# Designing a minibinder against a phospholipase D family protein

The target is a phospholipase D family protein from Enterobacterales.

Target sequence: MFNNKTILTLSLLAILNASPAYALSLSDIVDSAKQALTKNSESDENQNSMESTSHSYNDAVGESRIAIGFSPEGSAQKAILDLINSAKKEIRLAAYSFTSPEVVKALIQAKHRGVDVKLVVDYKGNMGKSSIAAMNLIVNTGIPIRTIQKYAIHHDKFIIVDRVSVETGSFNYSRSANSRNSENAIVLYNMPQVASQFLSHWTSRWNDGTPWKSTY

Starting binder sequence: DDDDEDEAYDALIDAFKVKDKEEKKRRLYEVLRRYFGYGPGFLADLAVIVFDDDDDDDDDARRTIIFSLVARRSKNGARAVDELERRLR

Modelled complex:
């Protein structure tokens, strides 16, 4: 089982300079993830020797792991697509620029598998032709998508899968982010306390969004 | 009426058997336009995502997208997908 302190420290990965109150180094985050993984393994062993009912919420969670990718070499997009393709129950996506045919296809394929998919994206950052095409296809295949204008920029770029896994990083969901830009993406598999923090944030932004209606 | 969607399903299956990518696209678009009311503007935008390269590896994704669009507007709803999958085999 992951503890809340370990998960919260992973949520602060983007902070580069430390202060004792809230900033973390990457090595601290990796150590915290390893510690949470050890506790999760011990809880599974304890579940076998103690009581199964006290650990029922962890029965669906696999072992924690981290996948990391970069652009333009393709490993960032691969990590993102692998996460989407692993989804069994739900996907919650927040984006700035949303144009990627590869990500759109993967989301629609997840919907076809029965995954509950919902998206919230920036309004102004998606008024170009490629974004409108992506959003129109998404909504016409039955995936709810909302645009948000409340903030100067909705600059989030993260994906939550099955309430337990999260992708985050610099990668806008675009072909440029895959093939032209220098980007990073990290996937935190099976870290439910991290995922719950991102899901709370996602839900706030979703509630501020406006449903996108196909322009057709 | 039932004959119209039956004709559309057969046309979709036949279109997916076409090897030439441009002819496959033309036939798929004609079915979406004629039988399911998708306009030419939407179909042009669809091409940016579904037919934007010669990616034969994406035939499953292409089929899934087209079948989802059909189901969205079919009177048979999600059962349209089951029927189309059956006819593919």
């Amino acid at each position: 089982m992951f503890n809340n302190k370990t998960i919260l420290t992973l949520s602060l990965l983007a902070i580069l300079n430390a202060s004792p109150a809230y900033a973390l180094s990457l090595s601290d985050i990796v150590d915290s993830a390893k510690q949470a993984l050890t506790k999760n393994s011990e809880s599974d062993e304890n579940q076998n020797s103690m009581e199964s009912t006290s650990h029922s919420y962890n029965d669906a969670v696999g072992e924690s792991r981290i996948a990391i990718g970069f652009s333009p070499e393709g490993s960032a997009q691969k990590a993102i697509l692998d996460l989407i393709n692993s989804a069994k129950k739900e996907i919650r996506l927040a984006a700035y620029s949303f144009t990627s045919p590869e990500v759109v296809k993967a989301l629609i394929q997840a919907k076809h598998r029965g995954v509950d998919v919902k998206l919230v994206v920036d309004y102004k950052g998606n008024m170009g032709k490629s974004s409108i095409a992506a959003m129109n296809l998404i909504v016409n295949t039955g995936i709810p998508i909302r645009t948000i204008q409340k903030y100067a920029i909705h600059h989030d770029k993260f994906i939550i899968v099955d309430r337990v896994s999260v992708e985050t990083g610099s990668f806008n969901y675009s072909r440029s982010a895959n093939s032209r830009n220098s980007e990073n993406a990290i996937v935190l598999y099976n870290m439910p306390q991290v995922a719950s923090q991102f899901l709370s944030h996602w839900t706030s932004r979703w509630n501020d969004g406006t449903p996108w209606k196909s322009t057709y | 009426d039932d004959d119209d969607e039956d004709e559309a399903y057969d046309a979709l299956i036949d279109a997916f058997k076409v090897k030439d990518k441009e002819e496959k696209k033309r036939r798929l678009y004609e079915v979406l336009r004629r039988y399911f009311g998708y306009g030419p503007g939407f179909l042009a935008d669809l091409a940016v995502i579904v037919f934007d390269d010669d990616d034969d590896d994406d035939d499953d994704a292409r089929r899934t997208i087209i079948f989802s669009l059909v189901a969205r507007r079919s009177k048979n709803g999600a059962r349209a997908v089951d029927e189309l999958e059956r006819r593919l085999r």

All structures and binding effects here are computed estimates, which only experiments could confirm.

## Helices 1, 3, 4 and 5

What does K to R at position 17 do? The binder's K17 sits in helix 1 and has no lasting contact with the target. The predicted effect is neutral, so the starting design remains the incumbent, the best design so far. Arginine keeps the charge and likewise makes no steady contact. Elsewhere, the binder's I49 loses its hold on target K105, apparently at little cost.

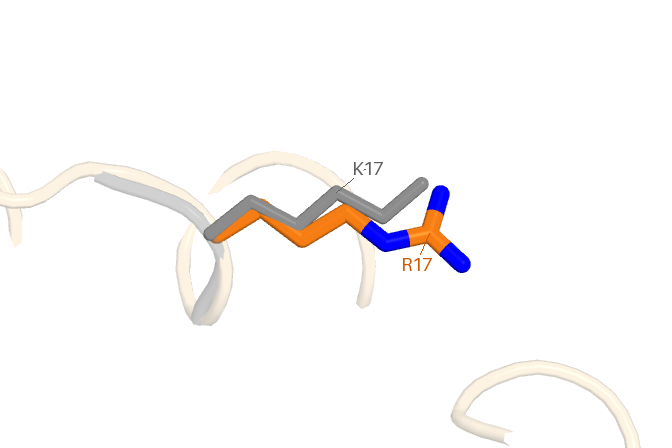
K to R at position 17, with the old binder laid onto the new pose, the old side chain gray and the new one orange; target residues, otherwise blue, are too distant to appear. Dashes in these pictures mark polar contacts in a single prediction; the text follows the consensus of the predictions, so the two can differ.

What about D to F at position 45 with E to V at position 85? D45, in binder helix 3, lies against target A133 and hydrogen bonds to Y216, while E85, in helix 5, grazes target H112. The predicted effect is strongly negative, and both changes are dropped. No reliable bound arrangement emerges. Phenylalanine's bulk and inability to make that hydrogen bond may matter, though either change could be responsible.

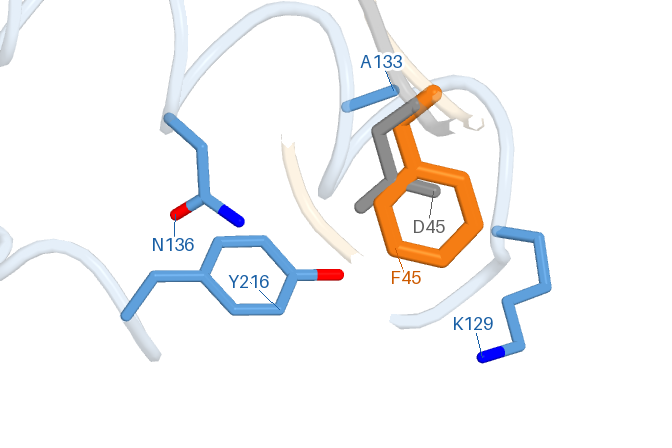
D to F at position 45, laid onto the earlier pose, with target K129, A133, N136 and Y216.

How do Y to F at position 38 and T to A at position 64 fare? The binder's loop residue Y38 brushes target N140, and T64, in helix 4, rests on target Q109 and H112. This pair has a positive predicted effect and gives a new incumbent. Both replacements keep those contacts, while binder R72 gains target T141 and binder I49 lets go of target V104 and K105. Alanine may let helix 4 settle differently, but its share of the gain is unknown.

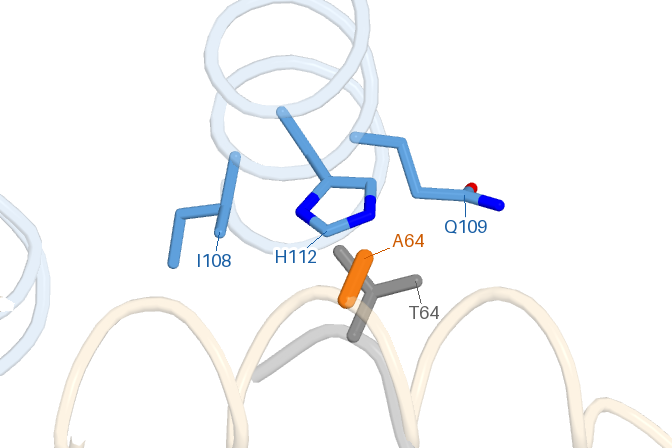
T to A at position 64, beside target I108, Q109 and H112.

What follows from G to S at position 41? This glycine in binder helix 3 hydrogen bonds through its backbone to target Y216. The predicted effect is negative, so glycine stays. Serine leans on Y216 without that bond, and binder L46 loses target L137. Even a small side chain seems to hinder the backbone's close approach.

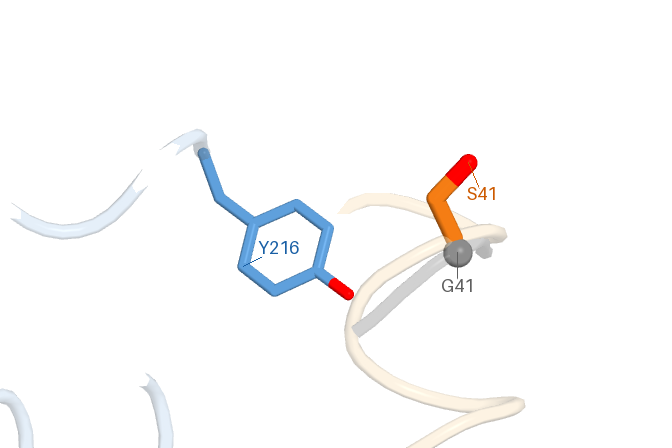
G to S at position 41, beside target Y216.

How does the binder take E to R at position 85? In the incumbent, E85 hydrogen bonds to target H112. The change is predicted to have a negative effect and is discarded. Arginine lies against H112 and hydrogen bonds to both its side chain and its backbone, so the contacts do not explain the loss. The reversal of charge may be unfavorable here.

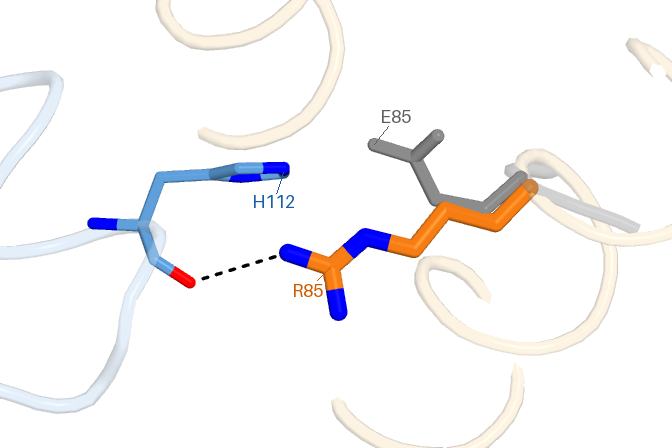
E to R at position 85, beside target H112, with the old binder laid onto the new pose.

## Around target L137, N140 and T141

What comes of F to A at position 42 with S to I at position 68? Binder F42, in helix 3, covers target L137, N140 and Y216, and S68, in helix 4, meets target T141. Here the predicted effect is negative, and the incumbent stands. The variant cannot be placed on the target with confidence. Removing a broad ring, crowding a small site, or both could account for this.

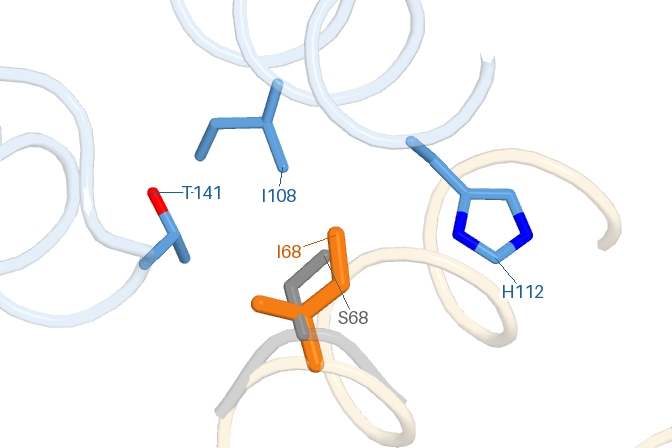
S to I at position 68, with target I108, H112 and T141.

And D to E at position 59 with R to Q at position 72? Both lie in binder helix 4, where D59 has no stable target contact and R72 rests against target T141 and G142. The predicted effect is positive, and both changes carry forward. E59 still has no steady partner and Q72 keeps the same neighbors, so contacts offer no clear reason. A shorter, uncharged polar side chain may suit position 72.

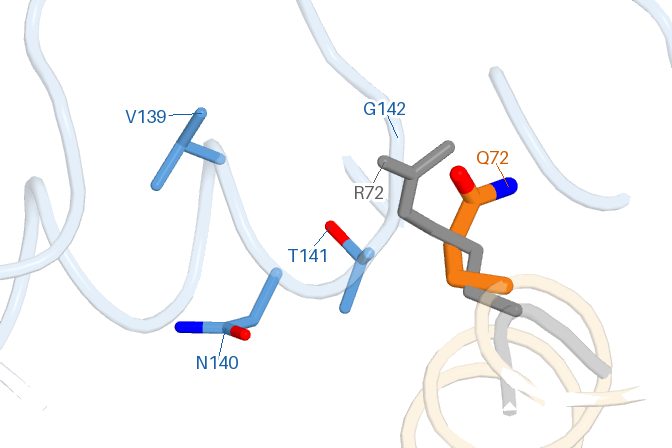
R to Q at position 72, near target V139, N140, T141 and G142.

What happens with F to V at position 42 and E to Y at position 85? Binder F42 spans target L137, N140 and Y216, while binder E85 touches and hydrogen bonds to target H112. With a negative predicted effect, this pair is set aside. V42 reaches only Y216, and Y85 touches H112 without the bond. Binder F67 also loses H112, although D45 and V48 in helix 3 gain contacts. Those gains probably fail to offset the lost ring coverage or the altered hold on H112.

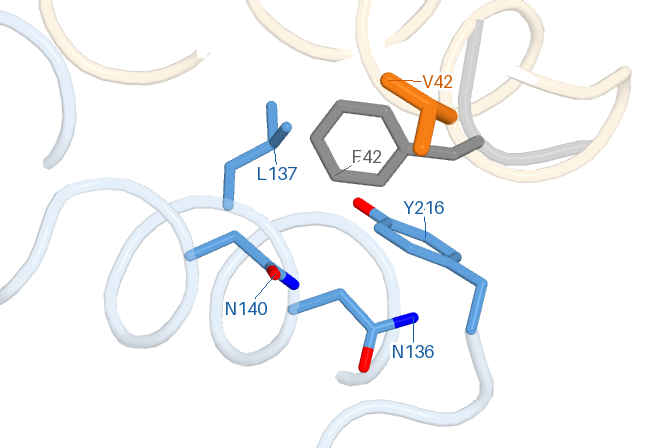
F to V at position 42, with target N136, L137, N140 and Y216.

Where do V to P at position 50 and L to H at position 69 lead? V50, in binder helix 3, skims target K105 and L137, and L69, in helix 4, sits against target L137, N140 and T141. The predicted effect is strongly negative, and neither is kept. The binder shifts, H69 loses T141, and P50 only grazes target R175. Proline may distort the helix, and histidine may be too polar beside L137.

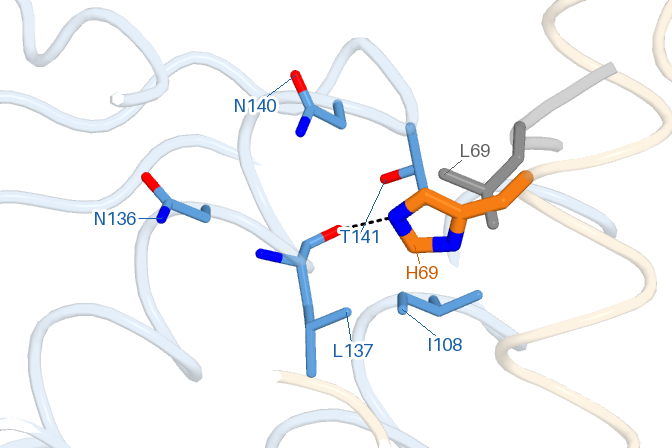
L to H at position 69, among target I108, N136, L137, N140 and T141.

## The periphery and target Y216

What is the result of R to I at position 62 with A to P at position 78? Neither R62, in binder helix 4, nor A78, in helix 5, stays in contact with the target. The predicted effect is positive, making this variant the incumbent. The new residues make no steady contact either, leaving the gain unexplained at the interface. An influence on the binder's own fold is possible.

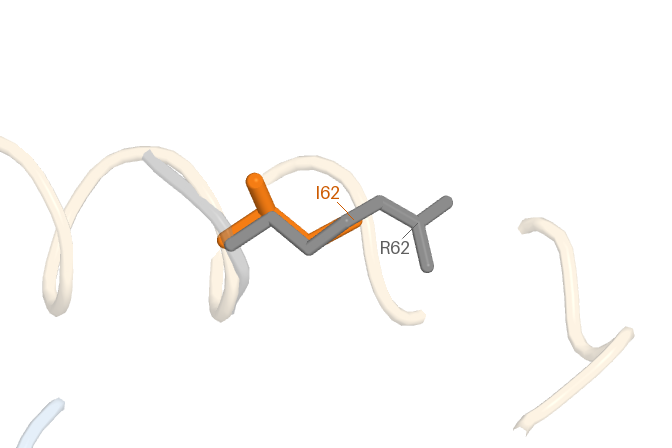
R to I at position 62, with no target residue near enough to draw.

How about G to L at position 41 with F to W at position 42? The backbone of binder G41 bonds to target Y216, and its neighbor F42 contacts target L137, N140 and Y216. A strongly negative predicted effect rules the pair out. L41 touches Y216 without the backbone bond, as serine did, and W42 loses L137. The added bulk likely spoils a close fit, though the trial cannot divide the blame.

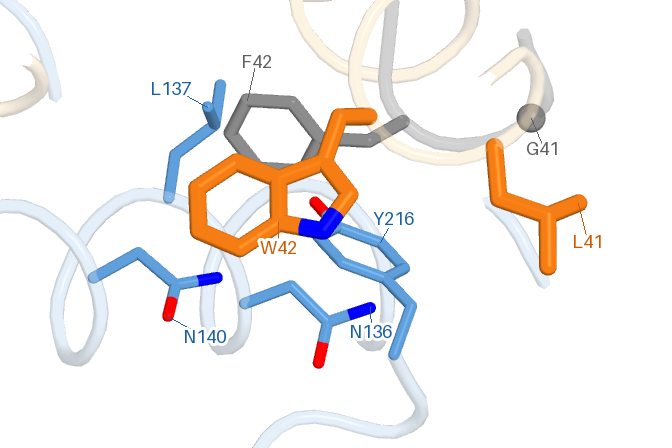
F to W at position 42 and G to L at position 41, with target N136, L137, N140 and Y216.

## Helix 4 and the surrounding scaffold

What does I to S at position 65 bring? I65, in binder helix 4, presses against target K105 and I108. The predicted effect is strongly negative, so the incumbent is unchanged. Serine makes only glancing contact with target I108 and T141. It is probably too small and polar to maintain the packing against I108.

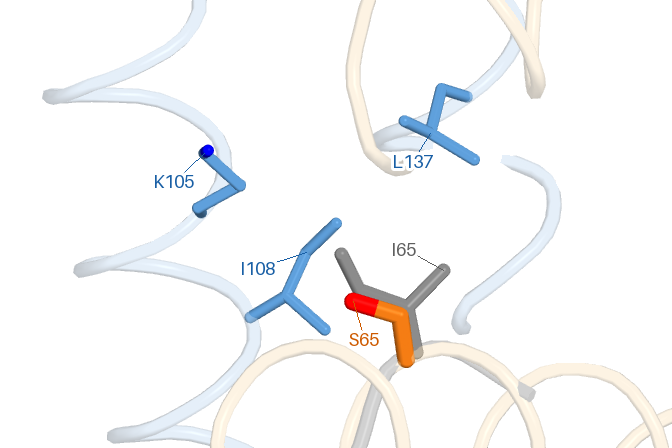
I to S at position 65, with target K105, I108 and L137.

How do Q to L at position 72 and V to H at position 81 play out? Binder Q72 lies on target T141 and G142, and V81, in helix 5, just reaches target H112. Together they have a strongly negative predicted effect and are dropped. The modelled placement is too uncertain to give contacts. Position 72 may prefer a polar residue, or histidine may fit poorly at 81.

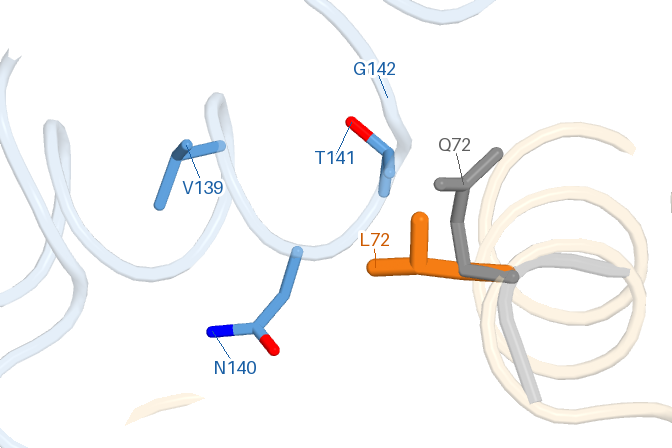
Q to L at position 72, laid onto the earlier pose, with target V139, N140, T141 and G142.

What of R to K at position 73 with E to K at position 85? R73, in binder helix 4, brushes target N140, while binder E85 hydrogen bonds to target H112. The predicted effect is strongly negative, and the incumbent holds. K73 has no steady contact, K85 merely grazes H112, and binder L69 loses target L137. Arginine alone at 85 is also unfavorable, which makes the charge reversal a plausible contributor.

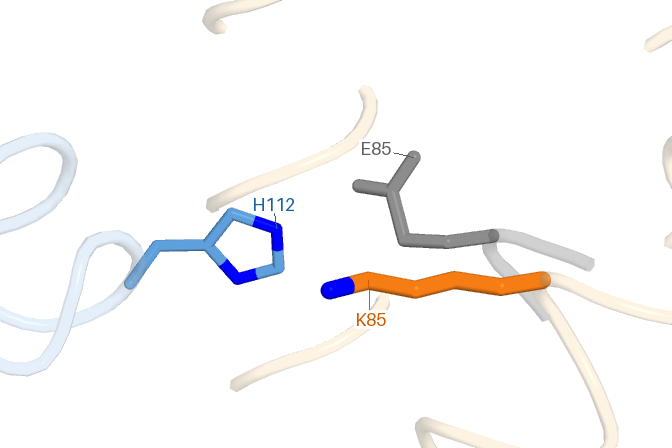
E to K at position 85, beside target H112.

How does the design respond to A to D at position 61 and S to Q at position 68? In binder helix 4, A61 nestles against target K105 and Q109, and S68 against target T141. This trial's predicted effect is strongly negative, and neither change survives. The binder moves on the target, D61 loses Q109, and Q68 adds target K111 and H112, hydrogen bonding to the latter. Larger side chains may push the helix out of place despite the new contacts.

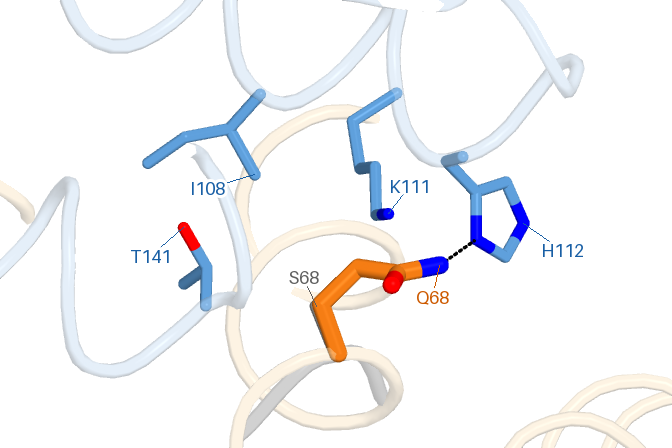
S to Q at position 68, with target I108, K111, H112 and T141.

What do A to E at position 64 and L to V at position 69 produce? Binder A64 meets target Q109 and H112, and binder L69 meets target L137, N140 and T141. The pair is discarded for a strongly negative predicted effect. No dependable model of the complex results. Glutamate may crowd a site that accepts alanine or threonine, and valine may lack leucine's reach.

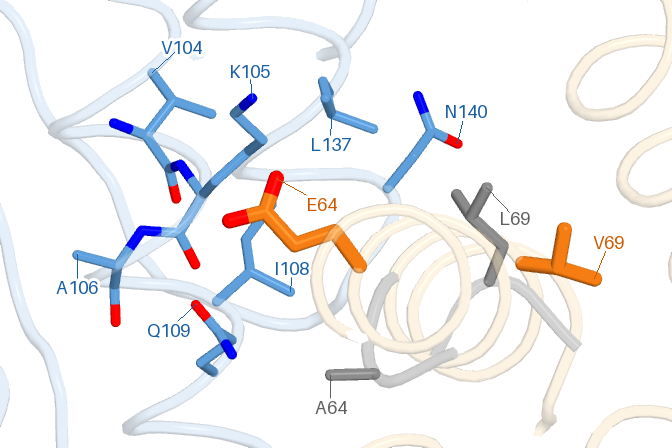
A to E at position 64 and L to V at position 69, laid onto the earlier pose, with target residues including K105, I108, Q109, L137 and N140.

What does I to T at position 65 bring? The incumbent's I65 still rests on target K105 and I108. The predicted effect is positive, and threonine is carried forward. T65 keeps I108 but not K105, and binder E85 now lies against target H112 as well as bonding to it. Unlike serine, threonine keeps a branch and a methyl group, which may preserve packing while fitting more easily than isoleucine.

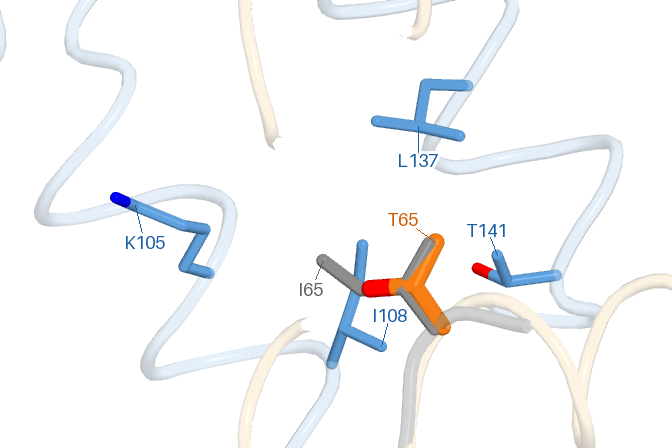
I to T at position 65, with target K105, I108, L137 and T141.

What comes of Y to F at position 29 with S to A at position 74? Neither Y29, in binder helix 2, nor S74, in a loop, has a steady target contact. The predicted effect is strongly negative, and both are left out. The replacements also lack steady contacts, yet the binder shifts. Its F42 and D45 gain contacts, but its G41 loses the bond to target Y216 and its A61 leaves target K105 and Q109. One or both lost hydroxyl groups may help hold the binder's shape.

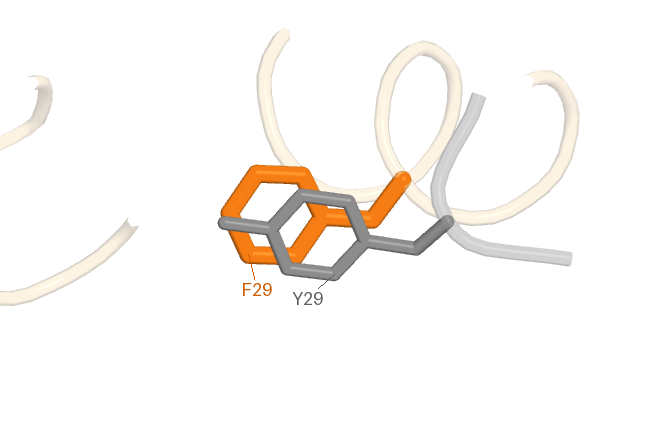
Y to F at position 29, with no target residue near enough to draw.

## The whole interface

The best design is the incumbent that emerges from I to T at position 65. It also carries F38, E59, I62, A64, Q72 and P78, and relative to the start, the combined predicted effect is strongly positive. Its interface is modelled with confidence.

Final binder sequence: DDDDEDEAYDALIDAFKVKDKEEKKRRLYEVLRRYFGFGPGFLADLAVIVFDDDDDDDEDAIRATIFSLVAQRSKNGPRAVDELERRLR

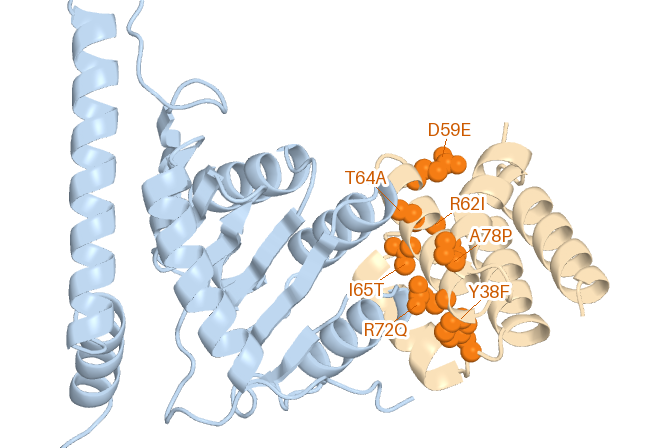
The final complex, with the target pale blue, the binder pale orange and the side chains that differ from the start as orange spheres.

What does this target want from a binder? In helix 3, the predictions favor glycine at 41 and aspartate at 45 for hydrogen bonds to target Y216, with nonpolar F42, L46 and I49 gathered around target L137. In helix 4, they favor small residues at 61, 64 and 68, a compact branched threonine at 65 against target I108, leucine at 69 and polar glutamine at 72. Binder D58 forms a salt bridge with target K105, while binder F67 and E85 engage target H112. Positions 46, 49, 58 and 67 are supported by modelled contacts alone, and many other preferences rest on paired changes.

The clearest things to avoid, according to single changes, are a side chain at 41, serine at 65 and arginine at 85. The paired trials also argue against resizing F42, enlarging the small residues of helix 4, replacing L69, or assuming that a residue without target contacts is free to change.